Side-chain swaps in a minibinder against a STAS domain protein

The target was a STAS domain-containing protein from Bacillaceae.

Target sequence: MAQFQTDNKHKAFIITLGGFAATEKASTFVDDLKKEVSKINVKNYSLIVDSSDLRTFKPEILPVLEKSYALYMSLGFKKILMITPKRVTPRLQLKRIAKKVNFTGEFINSLQAGLELSR

Starting binder sequence: DIQEEAESIVDKLLDELENNPDLSNEEIFAIIGIIMEILKKYDPDEDEDEEDYDYFYEEIVDDVFKKRLKKKLNQ

All structures and outcomes here were computed predictions, with nothing measured in a lab.

The first round made the swap D62L in the binder's third helix, and it was predicted to improve binding. Neither side chain kept a steady contact with the target, although binder D11 gained a backbone hydrogen bond to target R96. The contacts at the swapped position did not explain the gain. This variant became the parent sequence.

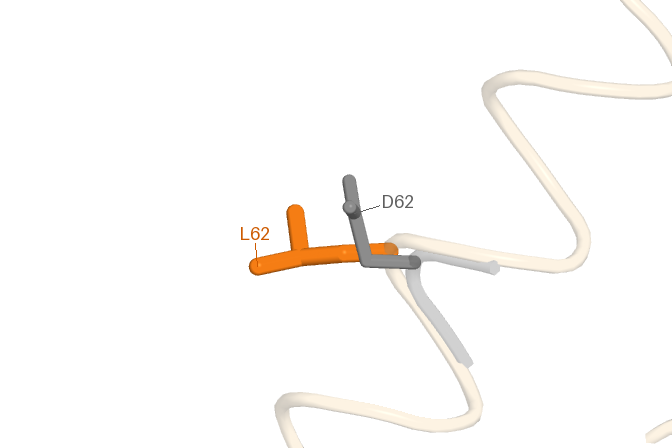
D62L, with the old side chain in gray and the new one in orange; target residues, blue in the close-ups, are too distant to appear here. In every panel, a dashed line is a polar contact in that particular model; the text counts only contacts that most of the models share.

Round 2 tried F56H in the same helix, and the modelled interaction got much weaker. The phenylalanine had rested against target T89 and Q93, whereas histidine reached only Q93, and nearby binder E59 slipped off target L62. This patch probably needed a larger, less polar ring than histidine could offer. F56 stayed.

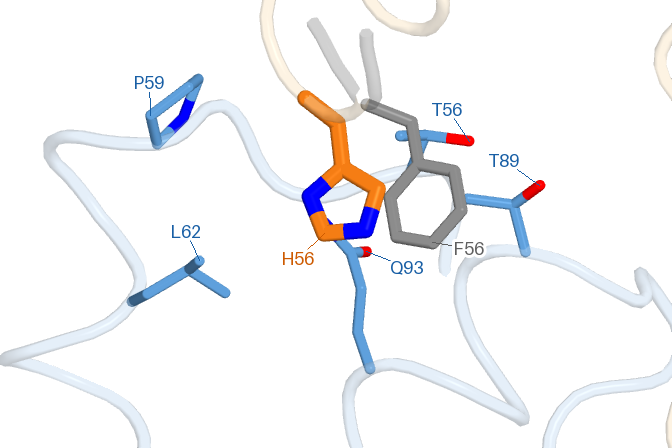
F56H beside target T56, T89 and Q93.

Round 3 combined D11M, L14N and D15E in the first helix with E48K in the loop before the third, and it ranked lower. Positions 11 and 15 lost their salt bridges to target R96, N14 only grazed that arginine, and M11 lay against target L92. K48 gave up the glutamate's salt bridge to target R87. Poorer charge pairing was a plausible cause, though no single swap could be blamed.

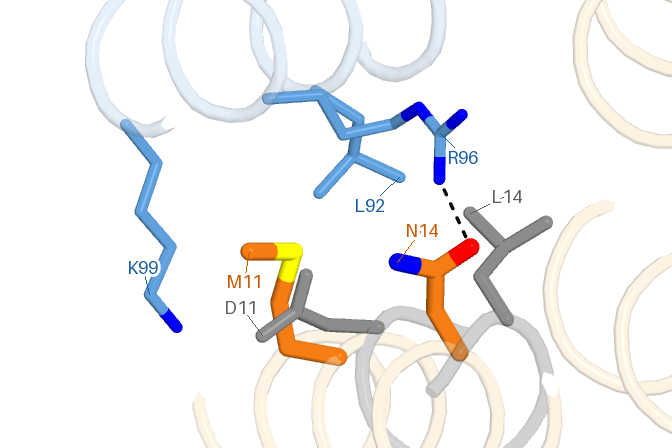
D11M and L14N near target L92, R96 and K99.

In round 4, E7Q in the first helix and E59R in the third were expected to reduce affinity sharply. Binder E7 had paired with target R91 and K95, while E59 had touched target L62 and hydrogen-bonded to Q93. The variant could not be placed reliably, perhaps because removing one negative charge and reversing another suited this basic surface poorly.

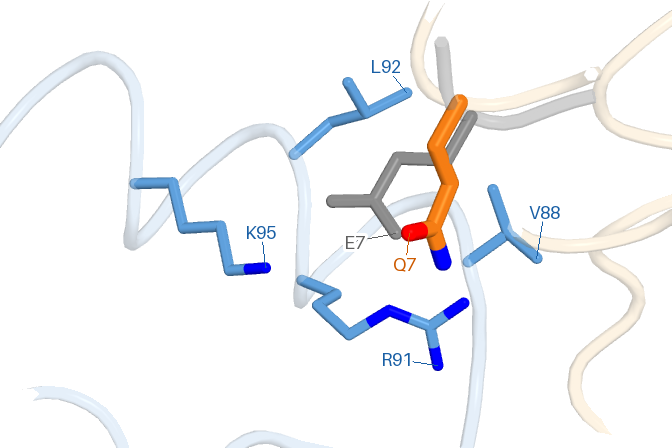
E7Q, superimposed on the parent's pose, with target V88, R91, L92 and K95.

With E7S and E48A, round 5 gave a weaker modelled interaction. Serine hydrogen-bonded to target R91 but could not replace the salt bridges to R91 and K95, and A48 met target T56 instead of R87. The binder shifted, and its D11 and L14 lost hold of target R96. The parent sequence still carried only D62L.

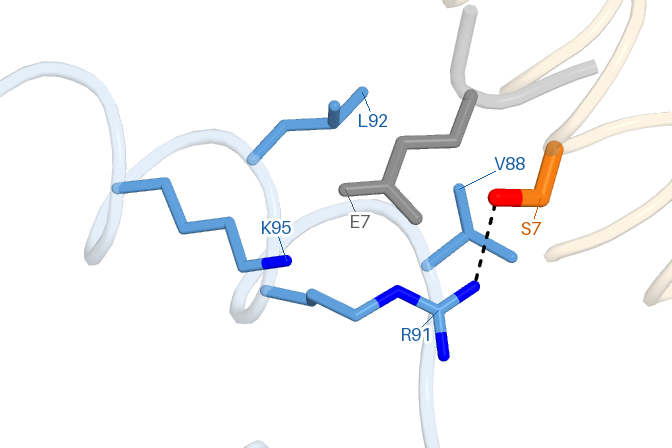
E7S among target V88, R91, L92 and K95.

Round 6 paired Q3K in the first helix with D52E in the third, and the design ranked higher. K3 leaned on target V88 just as the glutamine had. E52 kept the salt bridges to target R55 and R87 and added hydrogen bonds to target T56, including its backbone. The extra methylene may have given the carboxylate useful reach, though the swaps were not tested apart. Binder D45 and D47 also took over from D49 in pairing with target R55. Both swaps were carried forward.

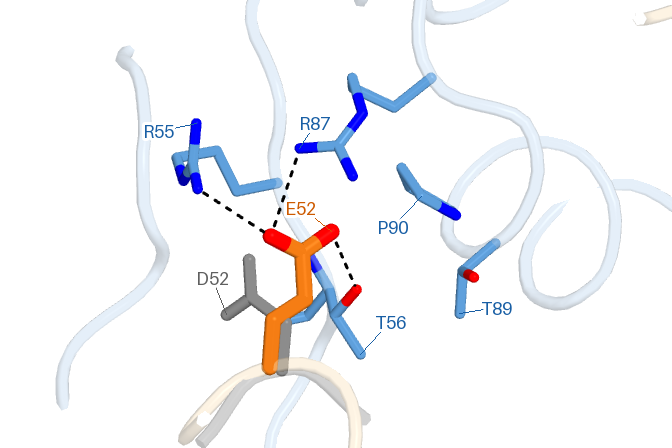
D52E with target R55, T56, R87 and T89.

E4W in the first helix and D47Y in the loop, tried in round 7, were predicted to impair binding severely. E4 had only brushed target R91, and tryptophan found no lasting partner. Y47 traded a salt bridge with target R55 for a hydrogen bond to T89, while binder D43 and D45 lost salt bridges too. The loop seemed to serve these arginines better with its acid in place, and neither swap was kept.

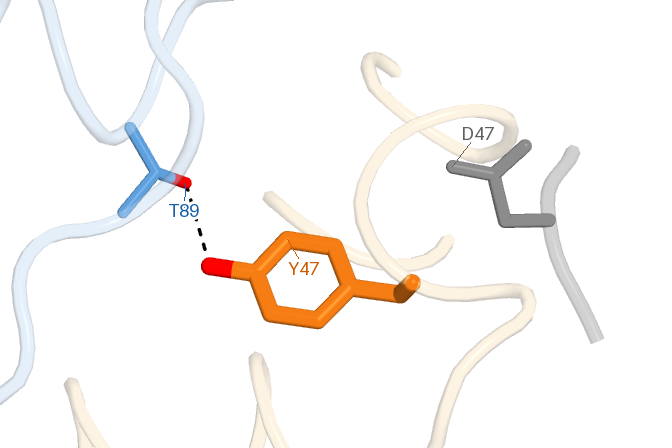
D47Y and target T89, with the old binder superimposed on the new pose.

Round 8 introduced D11S, Y55W and E59F, which together were expected to enhance affinity. In the third helix, W55 kept the tyrosine's contacts with target F20, K58 and P59 and spread onto T56 and F57. F59 gave up a hydrogen bond to target Q93 but lay against L62, Q93, R96 and I97. S11 lost the aspartate's bonds to target R96, so broader aromatic burial plausibly outweighed the polar losses. All three entered the parent sequence.

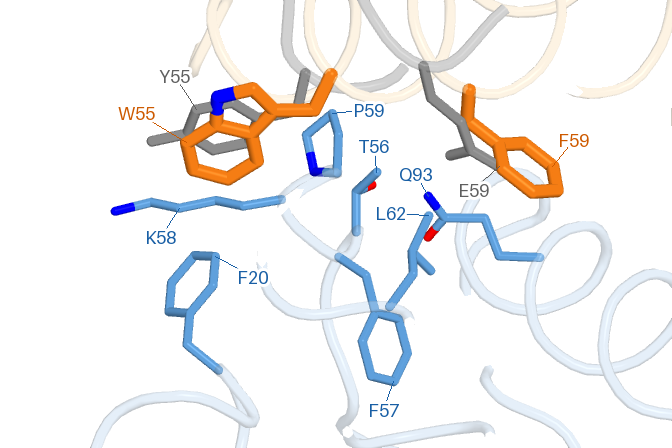
Y55W and E59F against target F20, T56, F57, K58, P59, L62 and Q93.

Round 9, with E4K, E7F, V10D and F56L, ranked far lower. No dependable binding arrangement emerged. In the parent, binder E4 and E7 had formed salt bridges with target R91, and V10 and F56 had both covered target L92. Stripping those acids while putting a charge beside the leucine probably harmed both kinds of contact.

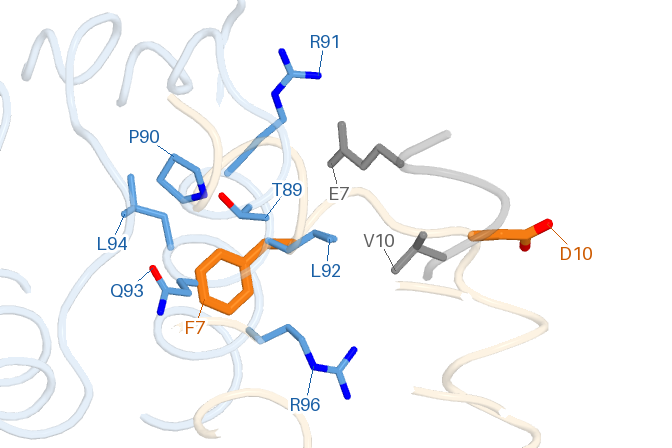
E7F and V10D, overlaid on the parent's pose, near target R91, L92 and R96.

In round 10, L14M, E48M, D63E and K66E made the modelled interaction stronger. M14 stayed against target R96, and M48 found target T89 where the glutamate had by then had no regular partner. In the third helix, position 63 moved its salt bridge from target R96 to K100, and E66 paired with K100 too, where the lysine had made no steady contact. Engaging that target lysine may have helped, though the credit belonged to the set. All four were retained.

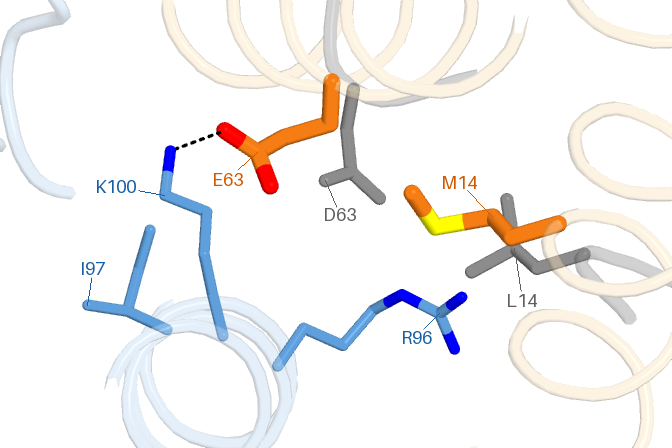
D63E and L14M with target R96, I97 and K100.

Round 11 tested S11L, W55D and F59E, and predicted binding fell steeply. The parent's S11 had hydrogen-bonded to target R96, W55 had covered the target stretch from T56 to P59, and F59 had sat on target L62, Q93 and I97. The variant had no trustworthy placement. Acids were probably poor substitutes for those rings, even on a basic target, because burying a carboxylate is costly.

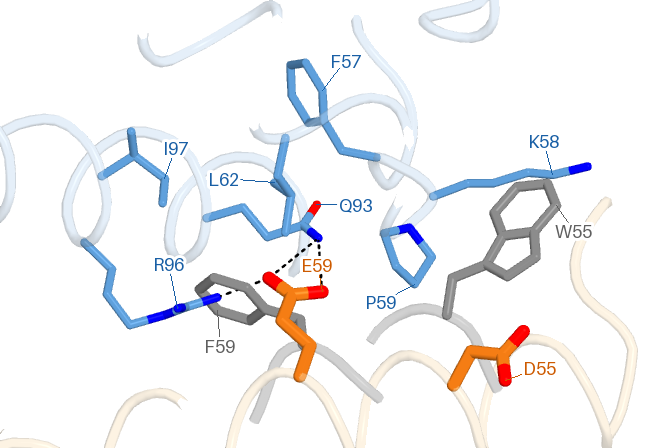
F59E and W55D near target F57, K58, P59, L62 and I97.

D47Y, D49H, E52R and F59I followed in round 12 and ranked far below the parent sequence. Y47 again went to target T89 instead of the arginines, and H49 lost a faint contact with target R55. R52 abandoned target R55 and T56 for F20, while I59 touched target L92 and Q93 but no longer L62 or I97. The binder moved, plausibly because the acidic cluster facing target R55 had been dismantled.

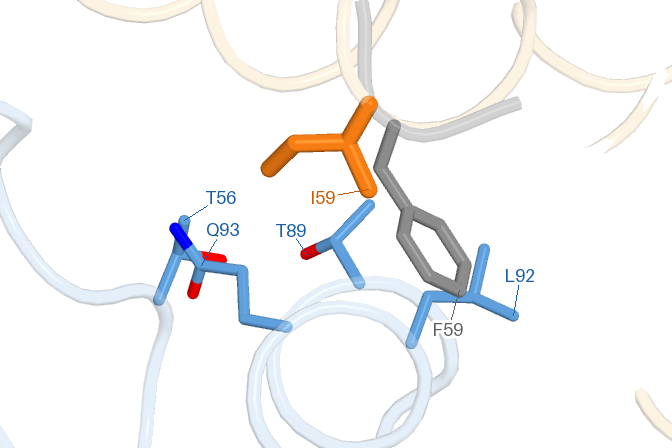
F59I with target T56, T89, L92 and Q93, the old binder overlaid on the new pose.

Round 13 brought V10A, W55D, F59E and E63K, a set expected to reduce affinity greatly. The complex was too uncertain for new contacts to be read. Besides replacing the same rings as round 11, it shortened the valine that had touched target L92 and put a lysine where an acid had paired with target K100. Any of these could have contributed.

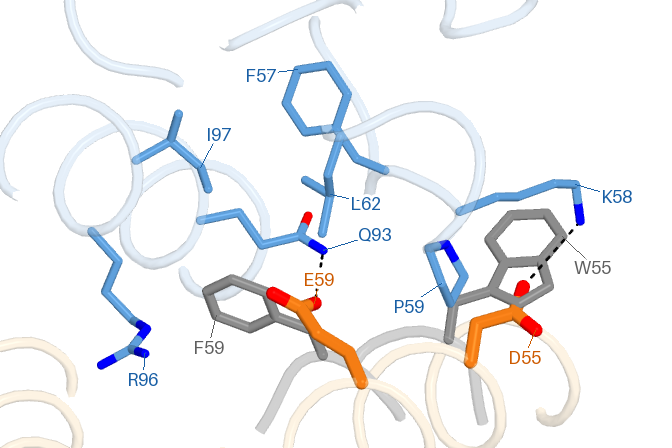
W55D and F59E beside target K58, P59, L62, Q93 and I97.

With E7K, L39I, D47E and W55Y in round 14, the modelled interaction became much weaker. K7 placed a positive charge near target R91, where glutamate had made a salt bridge. E47 kept a backbone hydrogen bond to target R55 but lost its ion pairs, and Y55 no longer reached target T56. In the second helix, I39 preserved the contact with target T89, so the lost charge pairing looked the likelier cause.

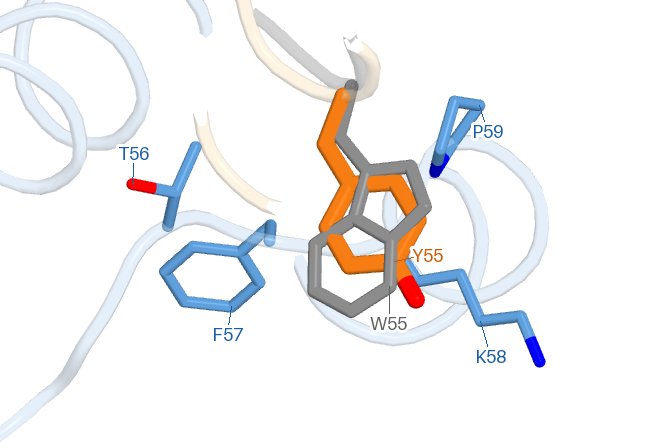
W55Y against target T56, F57, K58 and P59.

Round 15 combined E7W, D47Y, E52N and F59W and was predicted to impair binding heavily. W7 lay along target R91, L92 and K95 without salt bridges, Y47 turned to target T89, and N52 merely skimmed target K58. W59 kept the phenylalanine's partners and added target R96, but the binder shifted. Added bulk apparently could not make up for the missing acids.

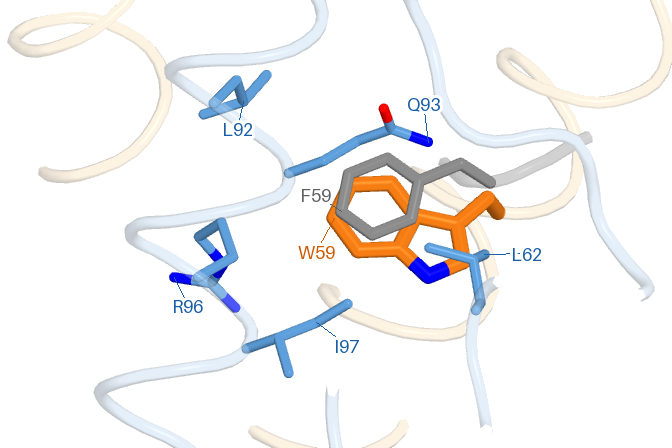
F59W among target L62, L92, Q93, R96 and I97.

D43Y alone, in the second helix, left predicted binding essentially unchanged in round 16. The aspartate had hardly reached target V88 and T89. Tyrosine settled against V88, but binder K3 lost that same residue, E7 lost its salt bridge to target K95, and V10 left target L92. Gains and losses may have cancelled, and the swap was not adopted.

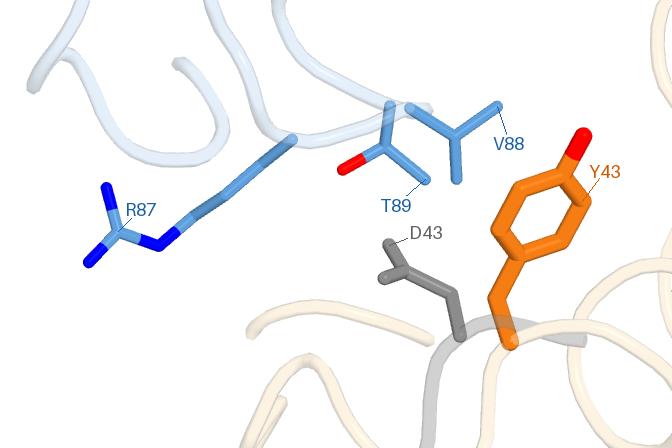
D43Y next to target R87, V88 and T89.

Round 17 made the swaps D43Q, W55Y, F56I and F59N, and it ranked much lower. The binder's position on the target became unreliable. D43 had been peripheral, but the parent's aromatic residues had covered target T56 through P59 and the helical surface around target L92, Q93 and I97. Shrinking them together probably removed much of the interface's core.

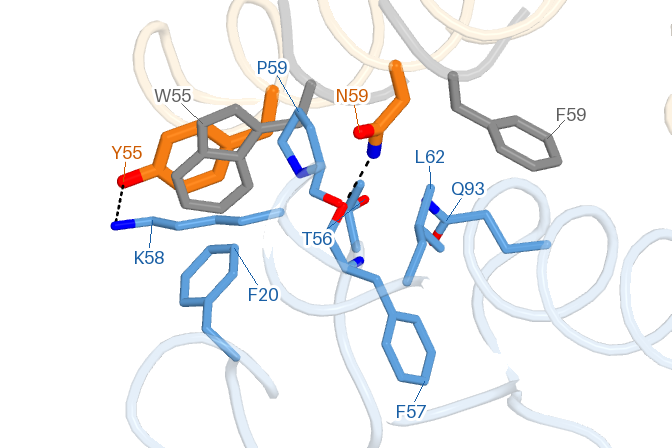
F59N and W55Y with target F20, F57, P59, L62 and Q93.

In round 18, D43E, E52D and F59E were expected to cost a great deal of affinity. No convincing complex was obtained. The swaps shortened the glutamate that had bonded to target R55 and T56 and removed the ring from target L62 and I97. Both D52 and E59 had been tolerated in the starting design, so their effect may have depended on the surrounding sequence, including E43.

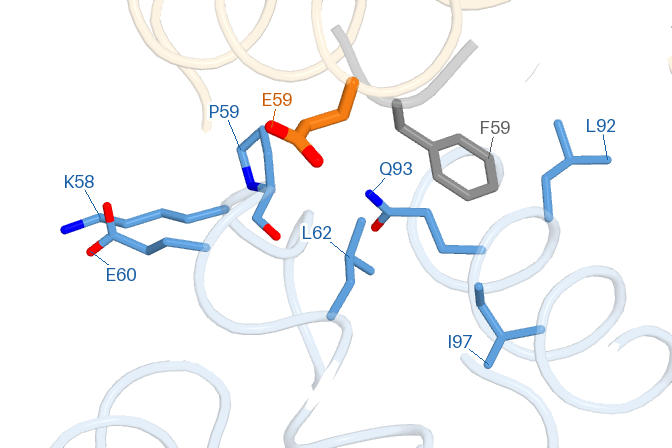
F59E, placed on the parent's pose, near target P59, L62, Q93 and I97.

Round 19 tried M14D by itself, and the modelled interaction weakened drastically. Methionine, like leucine before it, had rested against target R96, and with aspartate the binder had no well-defined position. An acid near an arginine might look attractive, but this site probably needed a nonpolar side chain, either to meet the arginine's aliphatic stem or to support the binder's own fold.

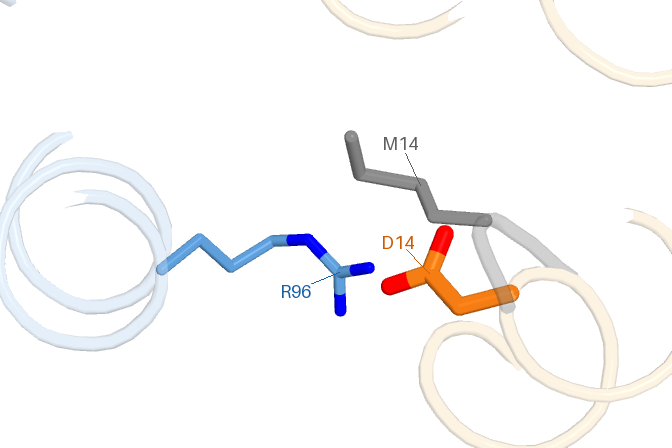
M14D, superimposed on the parent's pose, beside target R96.

The best design was the parent sequence established in round 10, carrying Q3K, D11S, L14M, E48M, D52E, Y55W, E59F, D62L, D63E and K66E. It ranked far above the start, and its interface was predicted with confidence.

Final binder sequence: DIKEEAESIVSKLMDELENNPDLSNEEIFAIIGIIMEILKKYDPDEDMDEEEYDWFYEFIVLEVFEKRLKKKLNQ

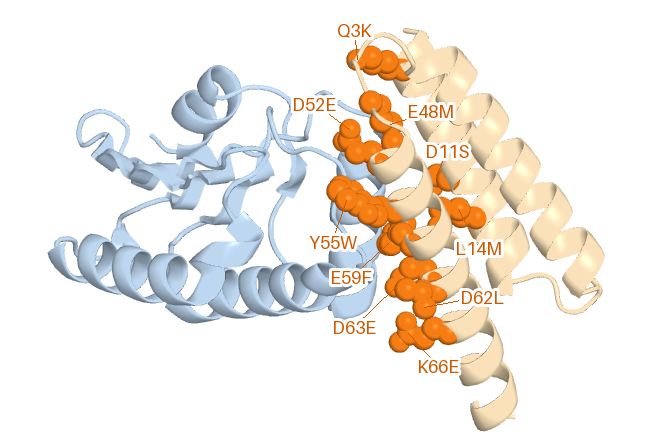
The whole final complex, with the target in pale blue, the binder in pale orange and side chains that differ from the start as orange spheres.

For this target, the predictions favored an aromatic core surrounded by acids. On the binder's third helix, that meant tryptophan at 55 over target T56 to P59, phenylalanine at 56 against target T89, L92 and Q93, and phenylalanine at 59 against target L62 and I97. Nonpolar side chains at binder positions 10 and 14 met target L92 and R96. Around them, the preferred acids were E7 for target R91 and K95, D47 for target R55 and R87, E52 for target R55 and T56, D15 and E18 for target R96, and E63 and E66 for target K100.

The clearest things to avoid, each tested alone, were histidine at binder position 56 and aspartate at 14. Combined swaps also argued against removing or reversing the charges at 7, 47 and 52, and against replacing the rings at 55 and 59 with acids. Negative charge was favored where it could reach a target arginine or lysine without displacing a nonpolar contact.